# Antibody variants against 5-carboxymethyl-2-hydroxymuconate isomerase

The target is 5-carboxymethyl-2-hydroxymuconate isomerase from Roseobacteraceae: MPHLTLEHSAPLAESHDLQALCQALFDSLAALPEVPNPSSLKIRTIPCPVWVIGSEPSSFVHGTLLALPGRTDAQKAAMTAAVISTLSEFLPDVGSLSVNFGVLDAAYDKRTL

The starting antibody Fv, with heavy (HC) and light (LC) chains each numbered sequentially: VH: QVQLQESGPGLVKPSETLSLTCTVSGFPVKGQIWHWVRQAPGKGLEWLGVIYDSGTVDYNTPFTSRLTISVDTSKNQFSLKLSSVTAADTAVYYCARSRSTYFDHWGQGTLVTVSS VL: EIVLTQSPDFQSVTPKEKVTITCRASQSVRKHLHWYQQKPDQSPKLLIKHASTLASGIPSRFSGSGSGTDFTLTINSLEAEDAATYYCQQGYDYPFTFGQGTKLEIK

Here is the predicted structure of the unmutated complex.
Amino acid sequence: MPHLTLEHSAPLAESHDLQALCQALFDSLAALPEVPNPSSLKIRTIPCPVWVIGSEPSSFVHGTLLALPGRTDAQKAAMTAAVISTLSEFLPDVGSLSVNFGVLDAAYDKRTL
Amino acid sequence: QVQLQESGPGLVKPSETLSLTCTVSGFPVKGQIWHWVRQAPGKGLEWLGVIYDSGTVDYNTPFTSRLTISVDTSKNQFSLKLSSVTAADTAVYYCARSRSTYFDHWGQGTLVTVSS
Amino acid sequence: EIVLTQSPDFQSVTPKEKVTITCRASQSVRKHLHWYQQKPDQSPKLLIKHASTLASGIPSRFSGSGSGTDFTLTINSLEAEDAATYYCQQGYDYPFTFGQGTKLEIK
């Protein structure tokens, strides 16, 4: 049940096609054996209108990738690497790109139509 | 146009450390997934290990105690060190980049001979 | 560790003929099976990714099929330049493994 949330400096939404970025991230994650059910992927962006980072250029994207327990460190790294390589290709001039893996609690409920 | 080039000594003495560098051109080494693969003369391909952007590594089982893969972002390079080599480690060594689970770019390969 | 067994190990073939190479995995790798061509003294070259998707710049005479444990690489009209060794590779689980190779020679 992977969820990918991209928090970003707000001007990126005007200078880049973030819907296309989300699709590229979907495709990259879906192509991994660590994602056995791609229909469960959910990817979104959250613009940050106010931000400070300690480096230049003063733009950023930070991904939070949440998934259920059971993956090894290498499997988690494969998933975050797919995210960071896709971000790097789409956003070559963005000052800071990062992604972290978080484990969802077992108390996770969903409903799909 | 990503280009990969292996470099290092072509001859290494038994019990010493084999050390190779892969120089990456046309793309930053950071943000990518890097592998080492080798091929003994007249034999098939053998995967050695991977390093992810996070610094997480995974090594093929026979090499877990002898192999180190690392990245030097300032030189746009990644490297392999294989300690305590024997004649069985004589091979052509390839660096490679992966996408998904396949290798889309390979270096030209460098022959390393382990001999007294 | 997932073992990949190719068949045949060696084949001598006539130009313009259809060639079929098989790869069998010891357990399911789903579609994470890829094919490479290696000519003498050259690095491997990606031909087919994810069992059936042609890599960029590869001639359409190459095709791949399969899923799970049984996979096939097909060369529909062999050309002289196709003389090489062919490898399958799985990326489903670590360690990544290769088949033992299939050497094609031209008669």

All structures and outcomes here are computed predictions, not laboratory measurements.

## Round 1: HC Ile33Asp

HC Ile33Asp leaves the antibody a weaker predicted binder. In the starting design, this CDR-H1 isoleucine rests against target Ala81, on a helix. The variant cannot be placed reliably, so the cause is an inference: a carboxylate is costly to pull out of water, and alanine's methyl group offers nothing in return. The start remains the working design.

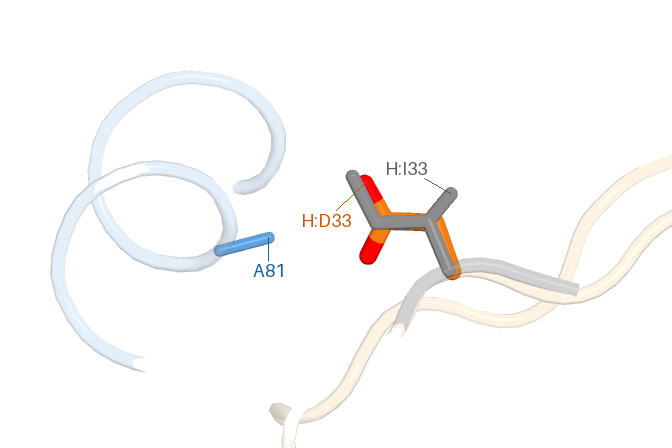
HC Ile33Asp overlaid on the earlier pose near target Ala81, with the old side chain gray, the new one orange and target residues blue. Throughout, dashed lines are the polar contacts of just the one model drawn; the text goes by what most predictions agree on, which may be fewer bonds.

## Round 2: HC Asp58Lys

With HC Asp58Lys, the antibody is predicted to hold the target less firmly. The CDR-H2 aspartate only grazes target Ala74, and the longer, oppositely charged lysine yields no dependable binding geometry. So faint a contact does not explain the loss. Aspartate stays.

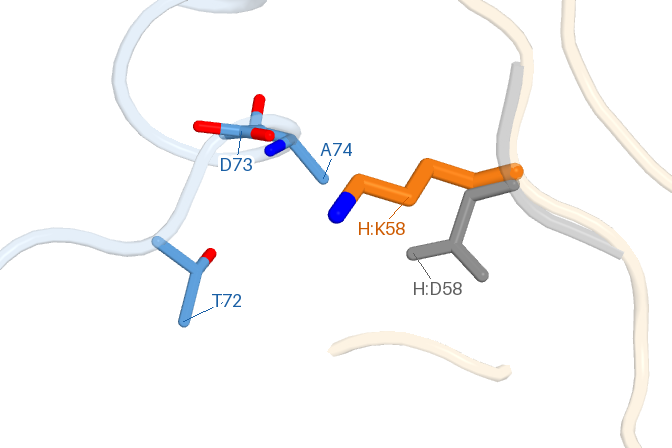
HC Asp58Lys overlaid on the earlier pose, near target Thr72, Asp73 and Ala74.

## Round 3: HC Tyr52Leu and HC Ser100Arg

This round models HC Tyr52Leu with HC Ser100Arg, and the pair appears to impair binding. The CDR-H2 tyrosine lies across target Ala77, Ala78 and Ala81, while the CDR-H3 serine hydrogen-bonds to the backbone of target Ala31. The variant's placement is uncertain. Leucine may cover the alanines poorly, or arginine may be too long to replace the serine. Neither is kept.

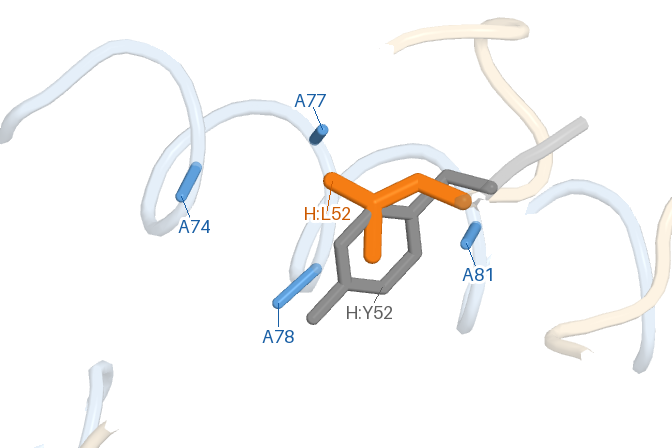
HC Tyr52Leu overlaid on the earlier pose, beside target Ala74, Ala77, Ala78 and Ala81.

## Round 4: HC Gly31Ile

HC Gly31Ile is expected to weaken binding. This CDR-H1 glycine brushes target Ile84, Ser85 and Ser88, and no convincing complex emerges with isoleucine. A branched, wholly nonpolar side chain may suit neither the loop backbone nor the serine hydroxyls opposite. The mutation is dropped.

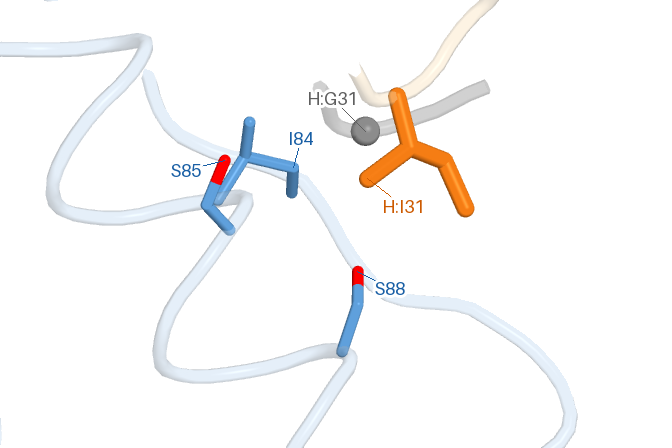
HC Gly31Ile beside target Ile84, Ser85 and Ser88.

## Round 5: HC Thr56Ile and LC Arg30Trp

Together, HC Thr56Ile and LC Arg30Trp seem to hurt predicted binding. The CDR-H2 threonine sits against target Ala77, and the CDR-L1 arginine skims target Pro33 and Pro36. Both replacements add hydrophobic surface, but the variant has no trustworthy pose, and the loss cannot be assigned to either one. Both are set aside.

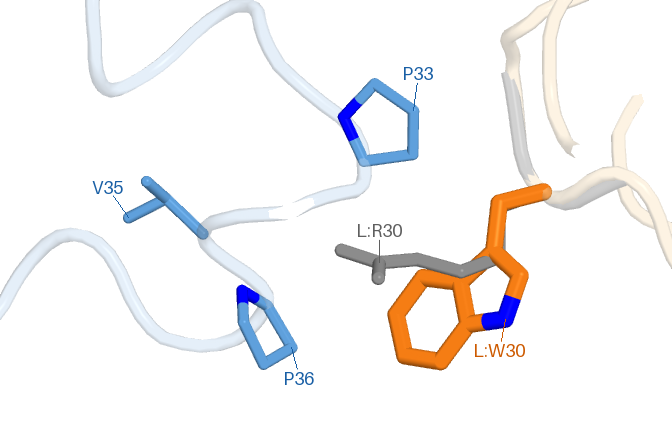
LC Arg30Trp overlaid on the earlier pose, near target Pro33, Val35 and Pro36.

## Round 6: HC Gly31Glu and LC Tyr94Phe

The variant carrying HC Gly31Glu and LC Tyr94Phe is predicted to associate less readily than the working design. Glutamate brings a charge to where glycine lightly meets target Ile84, while phenylalanine removes a hydroxyl from a CDR-L3 residue with no consistent target contact. The new contacts are unresolved, and either mutation could be responsible. Neither carries forward.

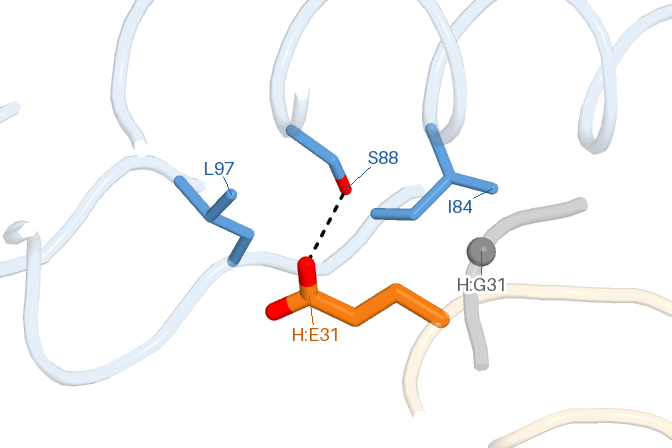
HC Gly31Glu with target Ile84, Ser88 and Leu97.

## Round 7: HC Ile33Phe

HC Ile33Phe makes the antibody a weaker binder in the prediction. The isoleucine's contact with target Ala81 gives way to an ill-defined complex. Since a charged residue and a larger nonpolar one both fare worse here, the position probably prefers a moderately sized aliphatic group. Isoleucine stays.

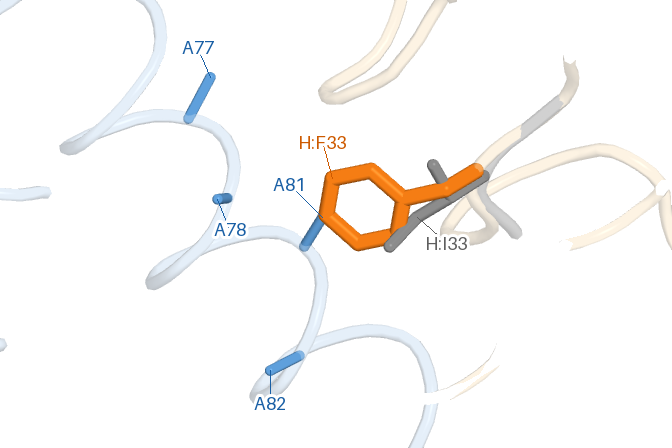
HC Ile33Phe overlaid on the earlier pose, near target Ala77, Ala78, Ala81 and Ala82.

## Round 8: HC Gln32Asp

With HC Gln32Asp, the modeled antibody grips the target less firmly. The CDR-H1 glutamine lies just within reach of target Ser85 and Glu89. Aspartate could be repelled by that glutamate, although the variant is too poorly positioned to confirm it. Glutamine is retained.

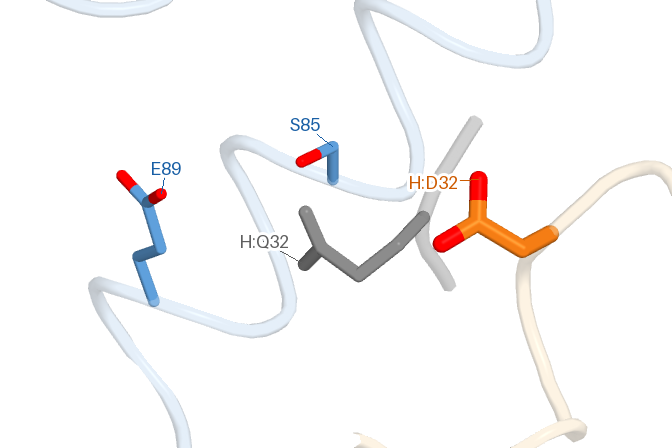
HC Gln32Asp beside target Ser85 and Glu89.

## Round 9: LC Gly91Trp

The mutation modeled here is LC Gly91Trp, and it appears to impair binding. The CDR-L3 glycine makes glancing contact with target Pro33, and the tryptophan variant settles into no clear arrangement. An indole ring may crowd the neighboring antibody loops. The working design is still the starting sequence.

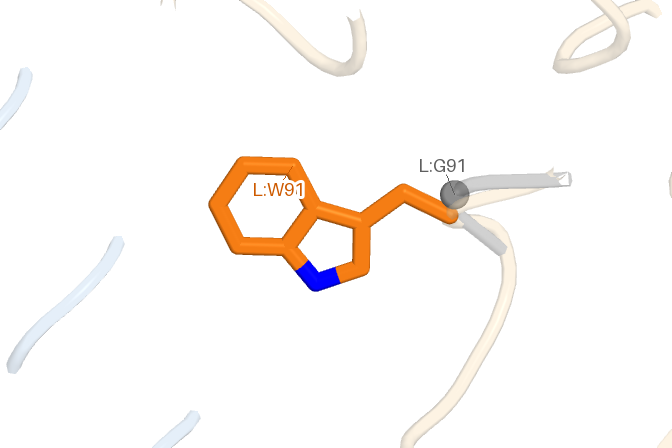
LC Gly91Trp overlaid on the earlier pose, with no target residue close enough to draw.

## Round 10: HC Asp53Pro

HC Asp53Pro is expected to improve binding greatly. The CDR-H2 aspartate leans on target Ile84, whereas proline meets both Ile84 and Ala81, one helical turn apart. A compact nonpolar ring plausibly suits this hydrophobic patch better than a carboxylate, and its restricted backbone may also steady the loop. HC Pro53 enters the working design.

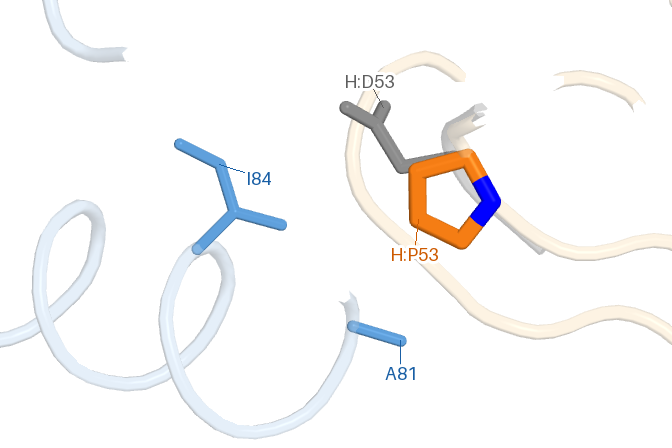
HC Asp53Pro beside target Ala81 and Ile84.

## Round 11: HC Ser100Asp and HC Thr101Asp

In combination, HC Ser100Asp and HC Thr101Asp seem to hurt predicted binding severely. In CDR-H3, the serine hydrogen-bonds to the backbone of target Ala31 and the threonine rests on target Pro33. The variant has no reliable placement. Adjacent carboxylates probably match this largely nonpolar stretch badly, though their separate effects are unknown. Both are discarded.

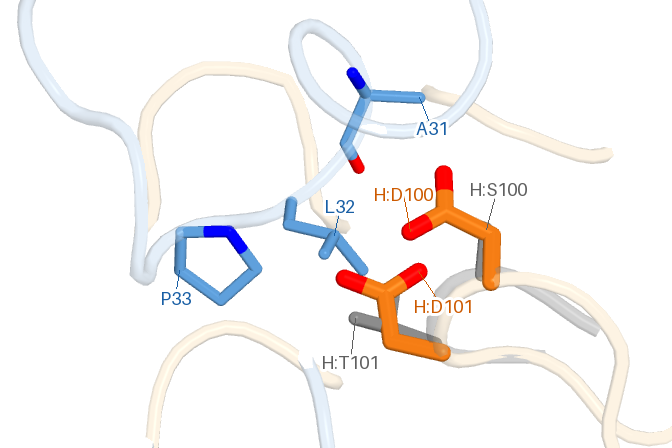
HC Ser100Asp and HC Thr101Asp overlaid on the earlier pose, near target Ala31, Leu32 and Pro33.

## Round 12: HC Gly31Asn

The HC Gly31Asn variant is predicted to associate more readily than the working design. Where glycine only brushes target Ile84 and Ser85, asparagine presses against Ile84 and hydrogen-bonds to target Ser88. Elsewhere, LC Arg30 gains a hydrogen bond to the backbone of target Pro36.

A small neutral amide may fit this partly polar site better than isoleucine or glutamate. The comparison is imperfect, because those variants lack HC Pro53 and the glutamate comes with a second mutation. HC Asn31 is carried forward.

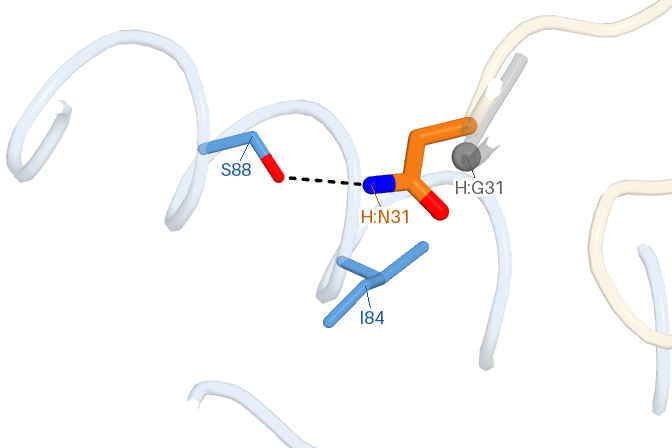
HC Gly31Asn beside target Ile84 and Ser88.

## Round 13: HC Tyr52Phe and HC Asp58Thr

HC Tyr52Phe and HC Asp58Thr leave the antibody a stronger predicted binder. In the working design, the tyrosine covers target Ala77 and Ala78, and the aspartate now sits against target Ala74. Afterward, phenylalanine spans Ala74 as well as Ala77 and Ala78, while threonine scarcely reaches Ala74.

Shedding a hydroxyl and a charge may suit this methyl-rich helix face, but neither mutation is tested alone. Both join the working design.

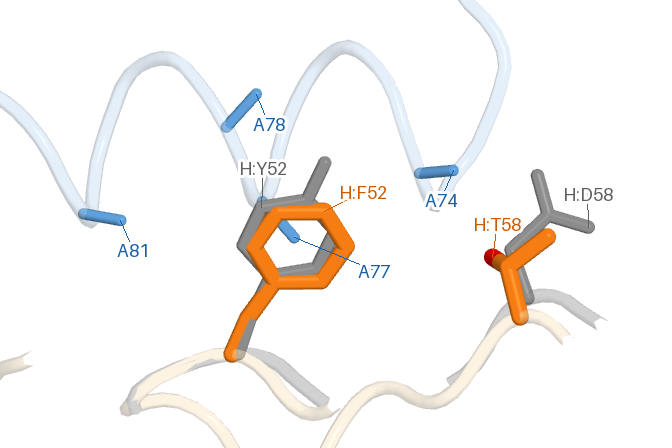
HC Tyr52Phe and HC Asp58Thr with target Ala74, Ala77, Ala78 and Ala81.

## Round 14: HC Arg99Lys

With HC Arg99Lys, the antibody is predicted to hold the target about as firmly. The CDR-H3 arginine forms a salt bridge with target Glu89. Lysine keeps the positive charge but only grazes target Ser85 and Glu89, which suggests that the direct bridge adds little. With no clear gain, arginine stays.

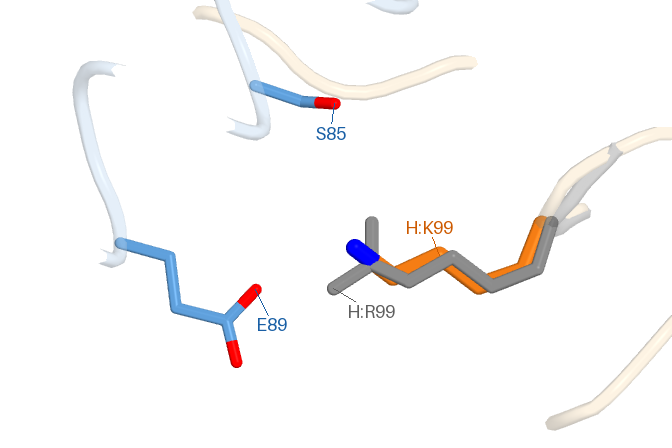
HC Arg99Lys near target Ser85 and Glu89.

## Round 15: LC His32Glu

This round models LC His32Glu, which appears to impair binding sharply. The CDR-L1 histidine nestles against target Leu32 and Pro33. With glutamate, the antibody adopts a different pose, in which the new side chain lies against target Glu34. Lost packing and repulsion between the carboxylates are both plausible causes. Histidine is kept.

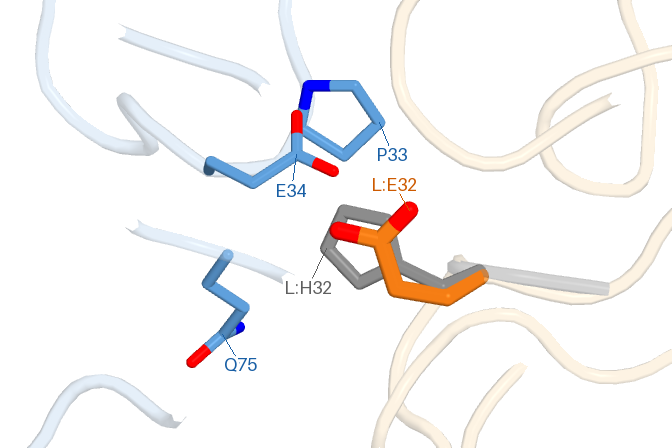
LC His32Glu, with the earlier binder overlaid on the new pose, near target Pro33, Glu34 and Gln75.

## Round 16: HC Arg99Ala

HC Arg99Ala is expected to leave binding roughly as it is. The salt bridge to target Glu89 disappears, alanine finds no lasting contact, and HC Phe27 also parts from Glu89. Together with the lysine result, this suggests that the bridge is dispensable, perhaps because pairing the charges only just repays the cost of removing their water. The working design is unchanged.

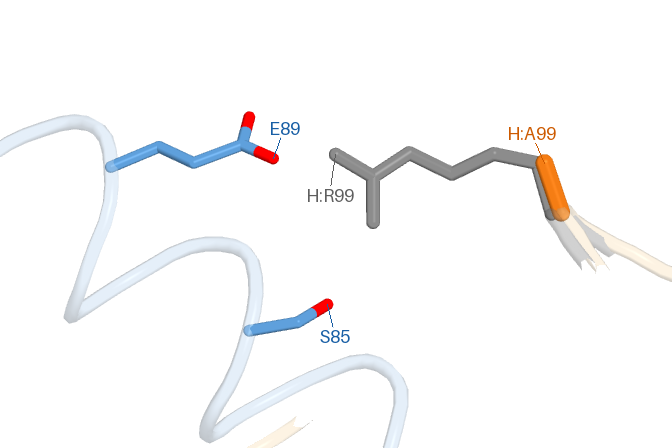
HC Arg99Ala near target Ser85 and Glu89.

## Round 17: HC Phe52Ile

HC Phe52Ile seems to hurt predicted binding badly. Phenylalanine covers target Ala74, Ala77 and Ala78, but isoleucine reaches only Ala77, and the pose shifts. HC Thr56 loses target Ala77, while HC Phe27 and HC Arg99 lose target Glu89.

New contacts do not compensate, although the HC Asn31 backbone and HC Gln32 hydrogen-bond to target Ser85 and HC Ile33 meets target Ala77. A flat ring probably seats the antibody on the alanines better than a branched chain, in keeping with the leucine-containing variant of round 3. Phenylalanine stays.

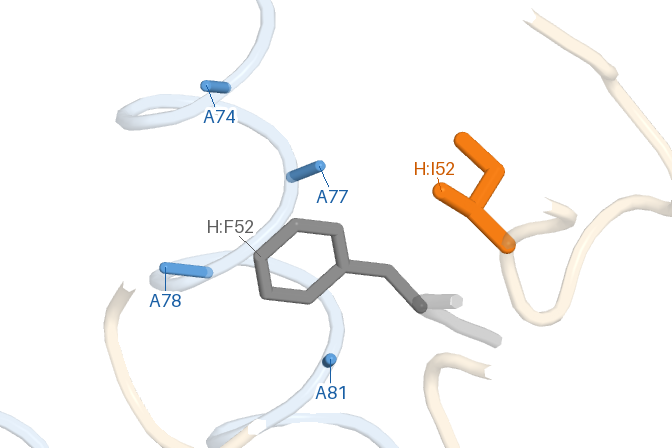
HC Phe52Ile with target Ala74, Ala77, Ala78 and Ala81.

## Round 18: HC Pro53Leu

The HC Pro53Leu variant is predicted to associate far less readily than the working design. Leucine keeps the contact with target Ile84 but loses Ala81. In addition, HC Phe52 comes away from target Ala74, and LC Arg30 from target Pro36. Because proline outranks both aspartate and leucine, its shape or rigidity likely matters beyond hydrophobicity alone. Proline is retained.

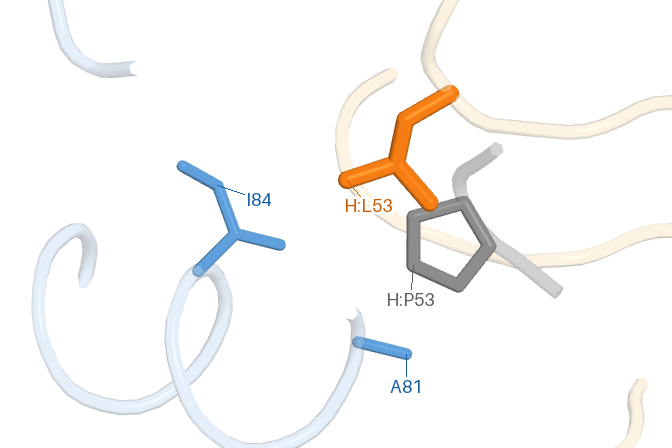
HC Pro53Leu beside target Ala81 and Ile84.

## The final design

The best design in the series carries HC Gly31Asn, Tyr52Phe, Asp53Pro and Asp58Thr, with the LC unchanged. It is predicted to bind far better than the start, and its interface is modeled with confidence.

Final sequence: VH: QVQLQESGPGLVKPSETLSLTCTVSGFPVKNQIWHWVRQAPGKGLEWLGVIFPSGTVTYNTPFTSRLTISVDTSKNQFSLKLSSVTAADTAVYYCARSRSTYFDHWGQGTLVTVSS VL: EIVLTQSPDFQSVTPKEKVTITCRASQSVRKHLHWYQQKPDQSPKLLIKHASTLASGIPSRFSGSGSGTDFTLTINSLEAEDAATYYCQQGYDYPFTFGQGTKLEIK

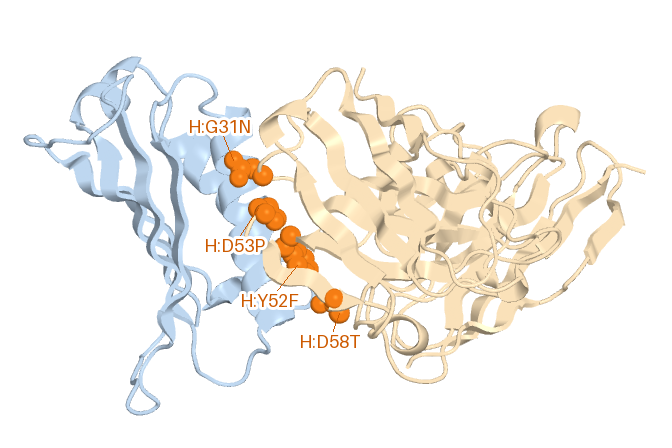
The whole final complex, with the target pale blue, the antibody pale orange and the side chains that differ from the start as orange spheres.

## What this target wants from a binder

The predictions favor closely fitted, mostly nonpolar side chains along the target helix from Ala74 to Ser88. That means an aromatic ring at HC 52 over the alanines, proline at HC 53 against target Ala81 and Ile84, and isoleucine at HC 33. At HC 31 they favor asparagine, which combines packing with a hydrogen bond to target Ser88. Threonine at HC 58 is supported only alongside HC Phe52.

At the other patch, target Ala31 to Pro33, the predictions favor keeping LC His32 and the small, neutral HC Ser100 and Thr101, although those HC residues are changed only in paired mutations. LC Arg30 and Tyr92 also contact this loop. The salt bridge from HC Arg99 to target Glu89 appears optional.

The predictions disfavor acidic residues at HC 32, HC 33, HC 53, LC 32 and the HC 100 and 101 pair, as well as lysine at HC 58. They also argue against large rings at HC 33 or LC 91, and against branched aliphatic side chains at HC 31, 52 or 53, where hydrophobicity seems to be no substitute for fit.